# Nanobody variants against a TonB C-terminal domain-containing protein

Target, the TonB C-terminal domain-containing protein from Accumulibacter sp.: MADEPDILDGYLPTNELTVPPTPESPIVILPPEHPDWMQFKGHVTLVLYIGESGVIDKIHPENSNLPASIEKLAIDTFQNARMRAGERNGQPRKAKMKILVEFEAL

Starting nanobody, numbered sequentially along the chain: EVQLVESGGGLVQPGGSLRLSCAASGVTSDNSIMGWFRQAPGKGREFVATHVSVGSTRRTNYADSVKGRFTISRDNAGNSVYLQMNSLRAEDTAVYYCLFLRLGLINLRPGLKYWGQGTQVTVSS

Co-folded model of the target and the binder:
């Protein structure tokens, strides 16, 4: 079946990079205003596809147990982030990395 | 390394006021939550008030049971948090705990949560 599009080819996993991508500034999710989040516990892994310029081209969530609104908050927070591109042997390269986002009950 | 020291608890009559303080050491205050939780005998720890500082955003939240009576504030350096408690009631009797939560999602590092030792507030005639 040809259901795996090639548009994600060329994104190197971090173990194939000499320098991994890093954020240009801290990425911090502002908690939702309603205090129900204080009792909430959950997680999502975000797969970031980062271009050679440091722009995040795509975010794919996996293994999520978050409500849709909280998952969207996490995705949107990262979508607006700026990254320094990953490098392989001194050359900027497209990179794929996974970030675990956790919400822990207070 | 991180230490939270609460003070300001005590015995007060109903209708009275107290001001709790919590000084944090060993922390940086950027992108953090400080706040107050309380625990009455035989009960679980319950939320009282929080102060969120993320970038330039400052936001407070209160439990419904304390809205209008309690005010949380945080110093400009962000290392200390205060709880002004007015119109105290018998049901406010509890040990009050300071919370510091460092919000950090960078490099797969979840936020670090620290609690103080607690300060007793007793509201009694």
């Amino acid at each position: 079946m040809a259901d795996e599009p090639d548009i994600l080819d060329g994104y190197l996993p971090t173990n194939e990079l000499t320098v991994p991508p890093t954020p240009e500034s801290p990425i911090v999710i502002l908690p939702p205003e309603h205090p129900d989040w204080m009792q909430f516990k959950g997680h999502v892994t975000l797969v970031l596809y980062i271009g050679e310029s440091g722009v995040i081209d795509k975010i794919h969530p996996e293994n999520s147990n978050l409500p849709a609104s909280i998952e969207k908050l996490a995705i949107d927070t990262f979508q607006n982030a700026r990254m320094r591109a990953g490098e392989r042997n001194g050359q900027p390269r497209k990179a794929k990395m996974k970030i675990l986002v956790e919400f822990e009950a207070l | 390394e991180v230490q939270l020291v609460e003070s300001g608890g005590g015995l007060v009559q109903p209708g009275g006021s107290l001001r709790l303080s919590c000084a944090a050491s060993g922390v940086t205050s950027d992108n953090s939550i400080m706040g107050w939780f309380r625990q009455a005998p035989g009960k679980g720890r319950e939320f009282v008030a929080t102060h969120v500082s993320v970038g330039s955003t400052r936001r407070t939240n209160y439990a419904d049971s304390v809205k209008g009576r309690f005010t949380i504030s945080r110093d400009n350096a962000g290392n200390s948090v205060y709880l002004q408690m007015n119109s105290l009631r018998a049901e406010d009797t509890a040990v009050y705990y300071c919370l510091f939560l460092r919000l950090g999602l960078i490099n797969l590092r979840p936020g670090l949560k620290y609690w103080g030792q607690g300060t007793q507030v007793t509201v009694s005639s």

All structures and outcomes here were computed, and none was measured experimentally.

## Trial 1: I33D + L103R + L108K

In the I33D + L103R + L108K variant, predicted binding was far weaker than in the template (the best design so far, here the starting one). Binder Ile33 in CDR1 had touched target Trp37, while in CDR3 Leu103 had met target Val28 and Pro31, and Leu108 target Ile99 and Leu100. No reliable pose emerged, plausibly because charges now faced these nonpolar surfaces.

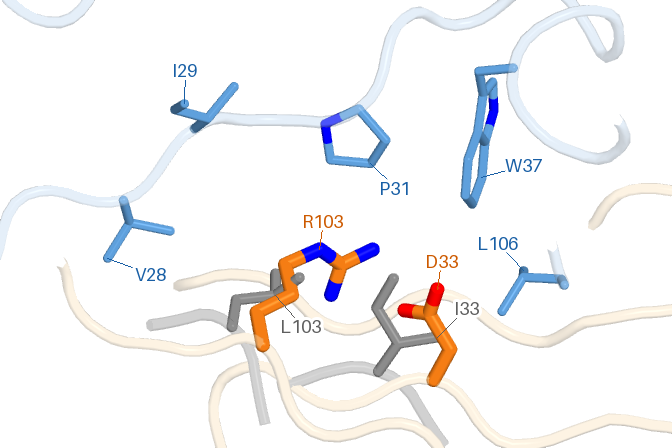
L103R and I33D near target Val28, Pro31 and Trp37, with old side chains gray, new ones orange and target residues blue. The close-ups each come from a single predicted structure, whose polar contacts are dashed; the text counts only contacts that most of the models share.

## Trial 2: R59N + L105R + P110V

The prediction placed R59N + L105R + P110V far below the template. Binder Arg59 in CDR2 had lain against target Leu30 and Glu33 and hydrogen-bonded to the backbone of Pro31 and Pro32. CDR3 Leu105 and Pro110 had only grazed target Ile27 and Glu102, respectively. The variant's placement was uncertain; asparagine may have been too short to replace arginine.

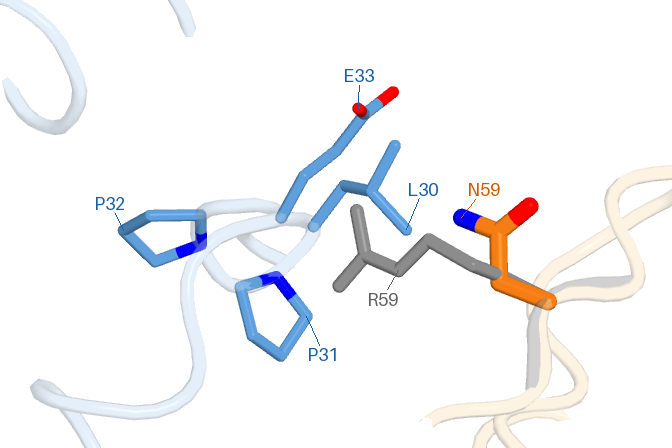
R59N, laid onto the earlier pose, beside target Leu30, Pro31, Pro32 and Glu33.

## Trial 3: R59A + L99V + L101M

R59A + L99V + L101M left the nanobody a much weaker predicted binder. Alanine could not supply Arg59's side-chain hydrogen bonds. In CDR3, binder Leu99 had rested on target Leu106, which Leu101 only brushed. Without a dependable pose, the arginine's loss was just one possible cause.

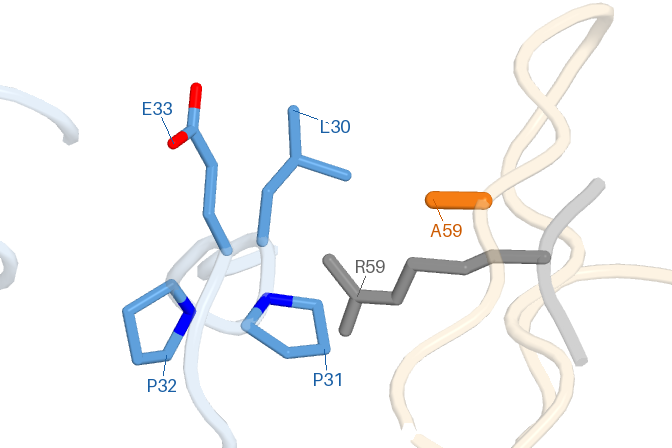
R59A beside target Leu30, Pro31, Pro32 and Glu33.

## Trial 4: L99G + L105I

When L99G + L105I was modeled, the complex was greatly destabilized and had no clear geometry. Glycine removed the binder side chain that met target Leu106 and may have loosened the base of CDR3. The isoleucine swap kept a nonpolar residue near target Ile27.

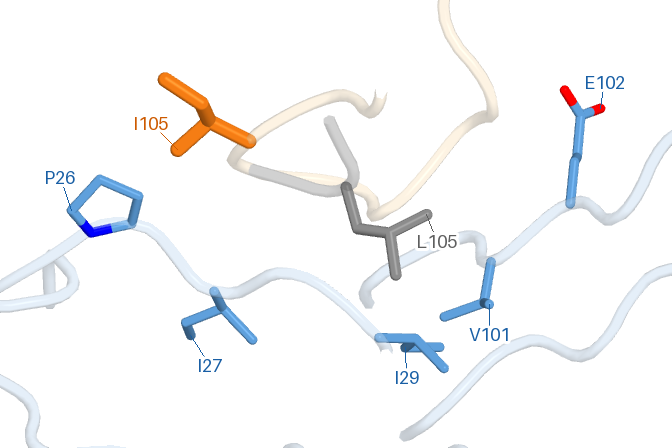
L105I near target Pro26, Ile27 and Ile29.

## Trial 5: T57A + L99T

Relative to the template, T57A + L99T was predicted to strongly disfavor complex formation. Binder Thr57 in CDR2 had touched target Leu30, and binder Leu99 target Leu106. Both swaps shortened a contacting side chain, perhaps costing packing, though no trustworthy pose showed this.

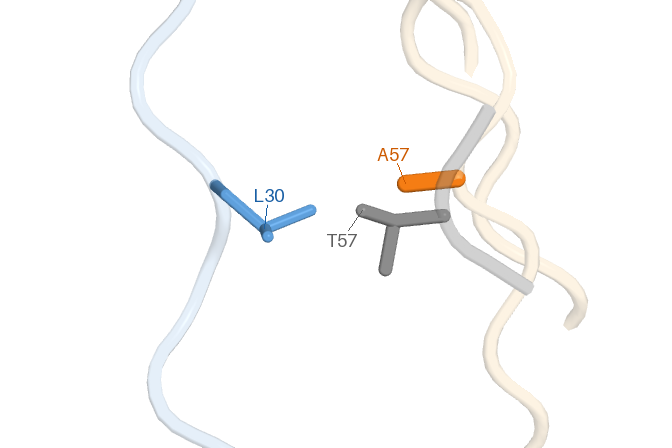
T57A beside target Leu30.

## Trial 6: N31M + V54I + L103V

With N31M + V54I + L103V, the expected result was a large loss of binding. Binder Asn31 (CDR1), Val54 (CDR2) and Leu103 had all met target Val28, with Val54 also reaching Leu30 and Leu103 reaching Pro31. The variant could not be placed reliably, suggesting that shape mattered here as well as hydrophobicity.

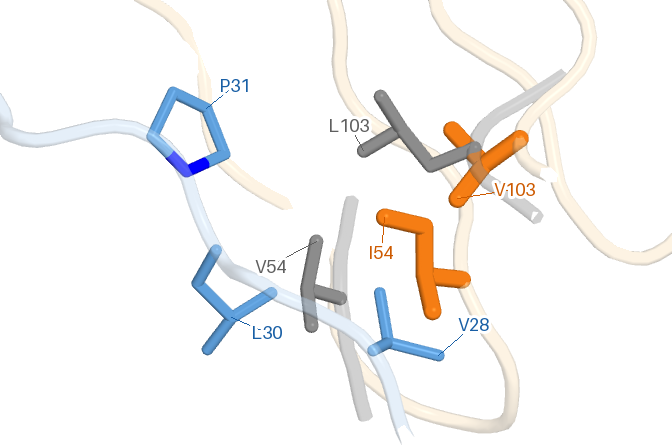
V54I and L103V near target Val28, Leu30 and Pro31.

## Trial 7: L103M + L105G

In the L103M + L105G variant, modeled binding was weaker than in the template. Flexible methionine replaced the binder leucine on target Val28 and Pro31, and glycine removed the side chain near target Ile27. A floppier CDR3 could explain the uncertain pose.

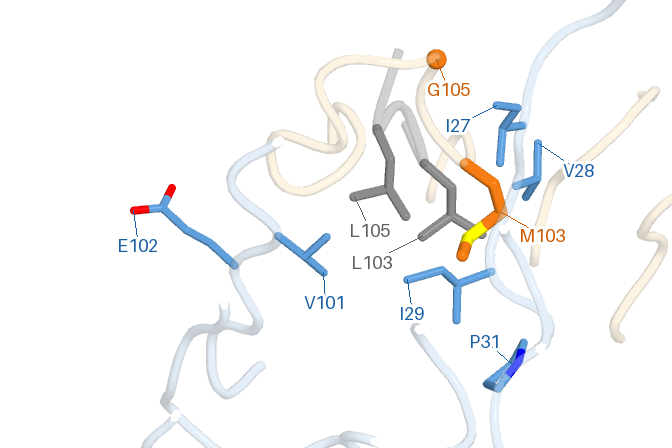
L103M and L105G near target Ile27, Val28, Ile29 and Pro31.

## Trial 8: N31M + L101W

N31M + L101W ranked far below the template in predicted binding. Binder Asn31, on target Val28, lost its polar amide, while Leu101, at the edge of target Leu106, became much bulkier. Crowding was possible, but no credible pose was available to show it.

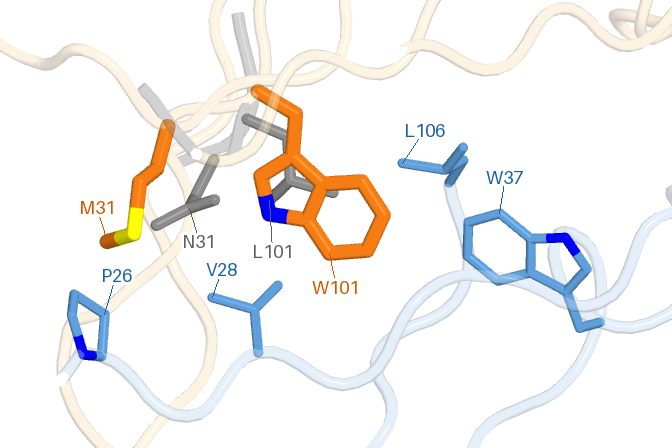
N31M and L101W with target Pro26, Val28, Trp37 and Leu106.

## Trial 9: G104E + L105I

G104E + L105I made the nanobody a stronger predicted binder and became the template. In CDR3, Gly104 had lacked a steady contact, whereas the new glutamate lay against target Pro26. Binder Ile105 went beyond leucine's glancing contact, packing against target Ile27, Ile29 and Phe78 and forming a backbone-to-backbone hydrogen bond with Ile27.

Binder Leu103 gained a similar bond with target Ile29 but lost Val28, and binder Thr57 loosened from target Leu30. Replacing glycine and adding a β-branched residue probably favored an extended, strand-like pairing. L105I had also appeared in trial 4, so its effect could not be separated from its companions'.

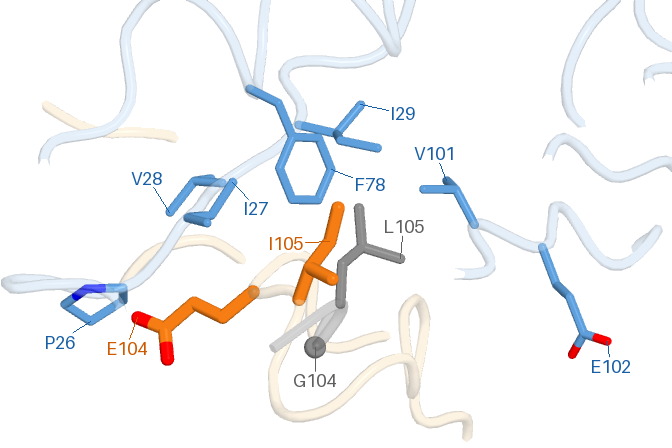
L105I and G104E with target Pro26, Ile27, Ile29 and Phe78.

## Trial 10: L99F + L108I

Modeling L99F + L108I gave a destabilized complex. Binder Phe99 packed on target Leu106, which Leu99 only skimmed in this template, and binder Trp115 joined it. Binder Ile108 kept leucine's contact with target Ile99. These contacts did not explain the decline.

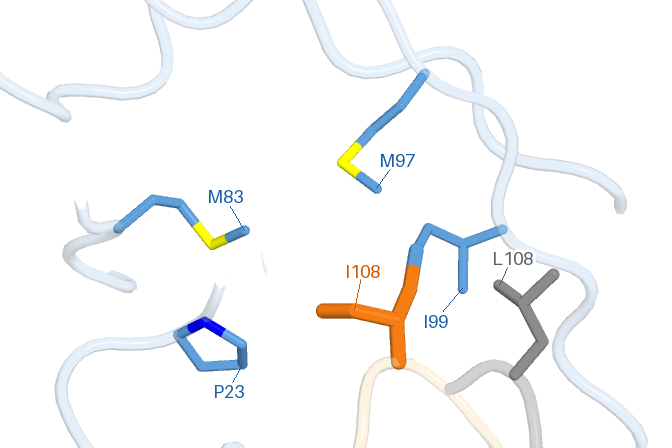
L108I, with the old binder laid onto the new pose, near target Pro23, Met83, Met97 and Ile99.

## Trial 11: T57K + L108P + P110S

Compared with the template, T57K + L108P + P110S appeared in the model to disfavor complex formation. Binder Lys57, like threonine, only grazed target Leu30. Binder Pro108 reduced the packing on target Ile99 to light contact with Ile99 and Leu100, and Ser110 lost proline's hold on target Val101 and Glu102. Reduced packing along this target strand may have contributed.

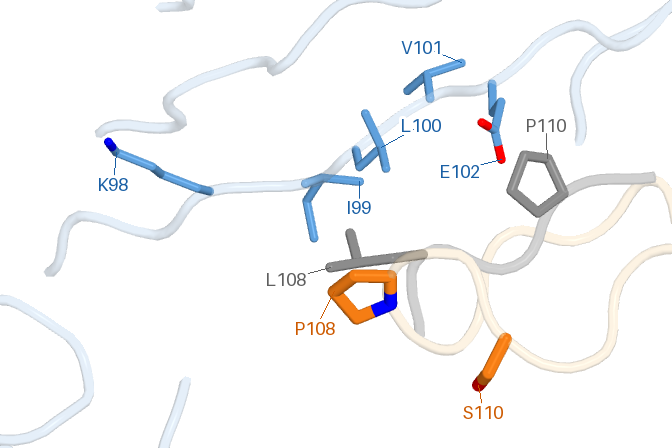
L108P and P110S along target Ile99, Leu100, Val101 and Glu102.

## Trial 12: L103M + L108P

Taking on L103M + L108P brought a predicted loss of binding. Binder Met103 kept the backbone bond to target Ile29 and the Pro31 contact, adding packing on Ile29 and Trp37. Binder Ile33 and Val52 also reached target Pro31, and Thr57 regained Leu30. However, binder Pro108 had no steady contact, and Val54 lost target Val28. The mixed changes identified no single cause.

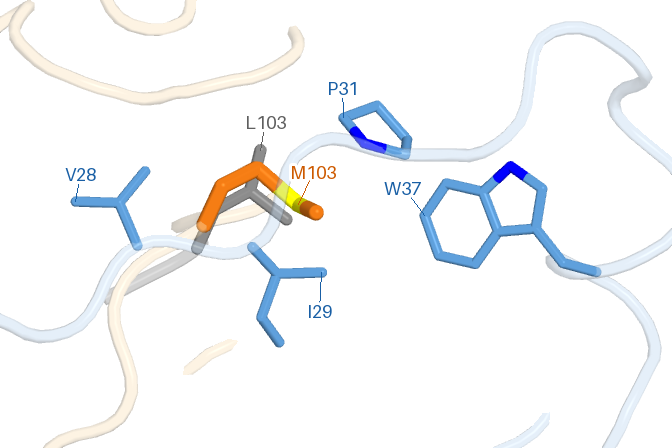
L103M among target Val28, Ile29, Pro31 and Trp37.

## Trial 13: T50L + V52F + K113S

In the T50L + V52F + K113S variant, computed binding was about as strong as in the template, which was retained. In CDR2, Leu50 kept threonine's contact with target Met38, and Phe52 packed on target Pro31 and Trp37, where valine had skimmed Leu30 and Pro31. CDR3 Ser113 hydrogen-bonded to target Glu104, replacing lysine's bond to the Ala105 backbone. Binder Trp115 gained target Leu106, while binder Val54 lost target Val28. Gains and losses may have canceled.

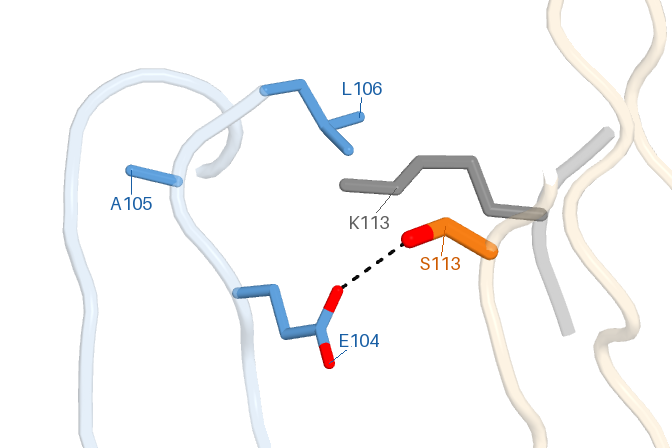
K113S beside target Glu104, Ala105 and Leu106.

## Trial 14: L103D + E104L + I105T

The model put L103D + E104L + I105T far below the template, without a convincing pose. These binder positions had paired with target Ile27 and Ile29 and covered Pro26, Pro31 and Phe78. Leucine replaced the glutamate on Pro26, while aspartate and threonine brought polar groups to nonpolar contacts, where shedding water was probably costly.

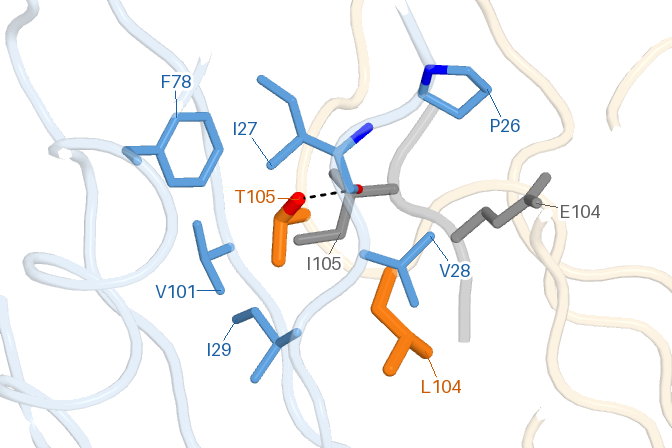
I105T and E104L near target Pro26, Ile27, Ile29 and Phe78.

## Trial 15: R58D + I105N + L108F

R58D + I105N + L108F gave a much weaker predicted binder with an unresolved pose. Binder Arg58 in CDR2 had made no steady contact, and phenylalanine enlarged the residue on target Ile99. Asparagine at binder position 105 seemed poorly suited to target Ile27, Ile29 and Phe78, echoing the threonine in trial 14.

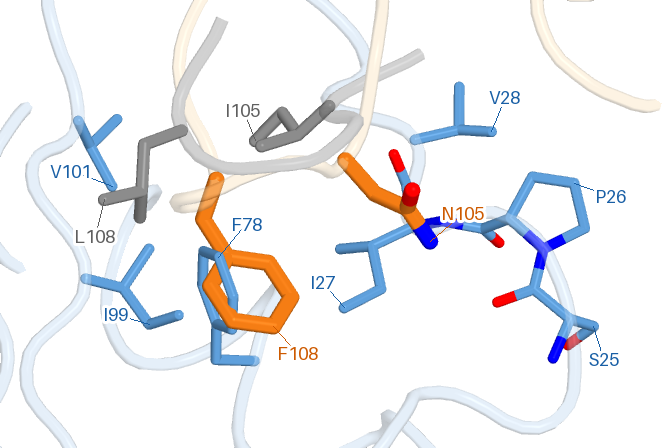
L108F and I105N, laid onto the earlier pose, near target Ile27, Phe78 and Ile99.

## Trial 16: T57I + I106F

When T57I + I106F was modeled, the complex was stabilized, and this variant became the template. Binder Ile57 packed on target Leu30, which threonine had only brushed. CDR3 Ile106 had lacked a steady contact in the previous template, whereas Phe106 reached target Pro23, Met83 and Ile99. Both swaps probably buried more nonpolar surface, though neither was tried alone.

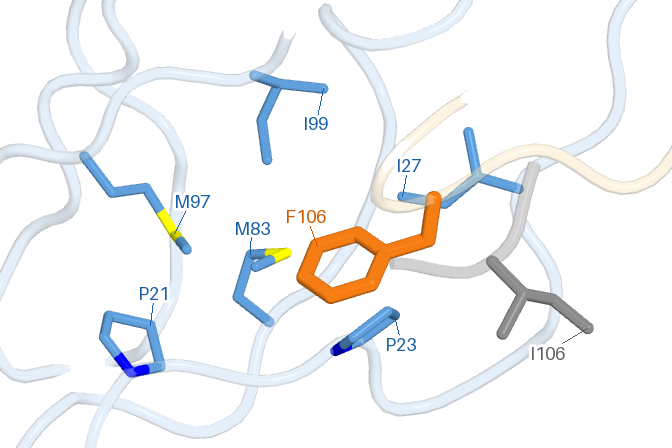
I106F among target Pro23, Ile27, Met83, Met97 and Ile99.

## Trial 17: I33L + I105V + L108P

Relative to the template, I33L + I105V + L108P was predicted to favor complex formation, and all three swaps were kept. Binder Leu33 stayed on target Trp37. Binder Val105 preserved the backbone bond to target Ile27 and the packing on Ile27, Ile29 and Phe78. Binder Pro108 gave up leucine's contact with target Val101. The contacts did not explain the gain, and L108P had accompanied declines in trials 11 and 12, so proline could not be credited alone.

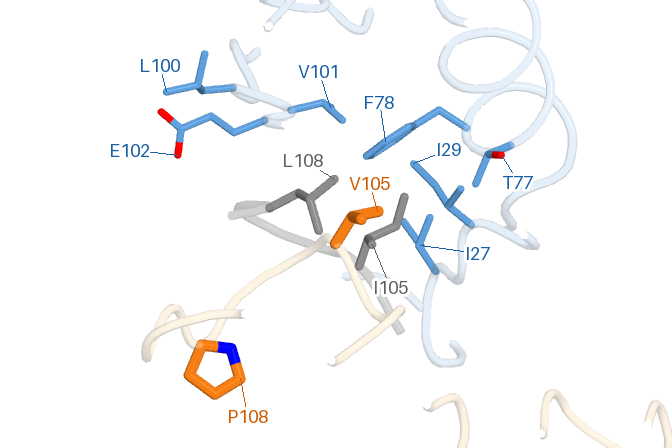
I105V and L108P near target Ile27, Ile29, Phe78 and Val101.

## The final design

The best design carried I33L + T57I + G104E + L105V + I106F + L108P. Its predicted binding was far better than the starting nanobody's, with moderate confidence in the interface.

Final sequence: EVQLVESGGGLVQPGGSLRLSCAASGVTSDNSLMGWFRQAPGKGREFVATHVSVGSIRRTNYADSVKGRFTISRDNAGNSVYLQMNSLRAEDTAVYYCLFLRLEVFNPRPGLKYWGQGTQVTVSS

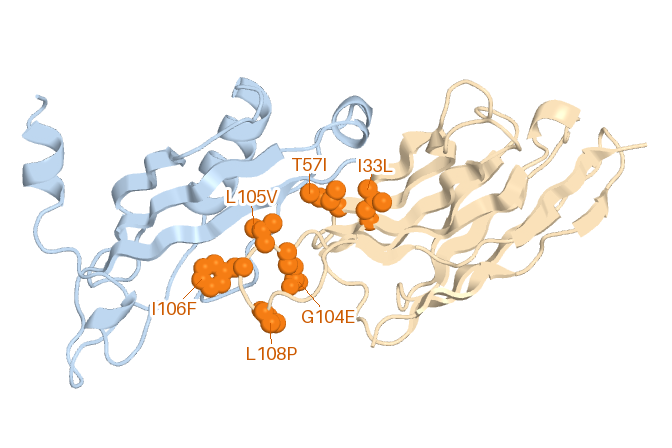
The whole final complex, with the target pale blue, the binder pale orange and side chains differing from the start as orange spheres.

## What the predictions favored

The predictions favored a CDR3 paired backbone to backbone with target Ile27 and Ile29. This stretch did best with leucine at binder position 103, glutamate at 104 against target Pro26, and a nonpolar β-branched residue at 105 against target Ile27, Ile29 and Phe78. An aromatic ring at binder position 106 suited target Pro23, Ile27, Met83, Met97 and Ile99.

Nonpolar binder side chains also covered the surrounding surface: Leu33 and Leu101 on target Trp37, Val54 and Ile57 on target Leu30, framework Phe47 on target Pro35 and Met38, and Phe37 and Leu99 on target Leu106. Binder Arg59, Arg109 and Lys113 formed salt bridges with target Glu33, Glu102 and Glu104, respectively, although a variant with Ser113 fared about as well as its template.

The predictions disfavored variants with polar or charged residues at binder positions 103 and 105, and every variant replacing Asn31, Arg59, Leu99 or Leu103. Because swaps always came in groups, these were cautions about combinations rather than proof against any single residue.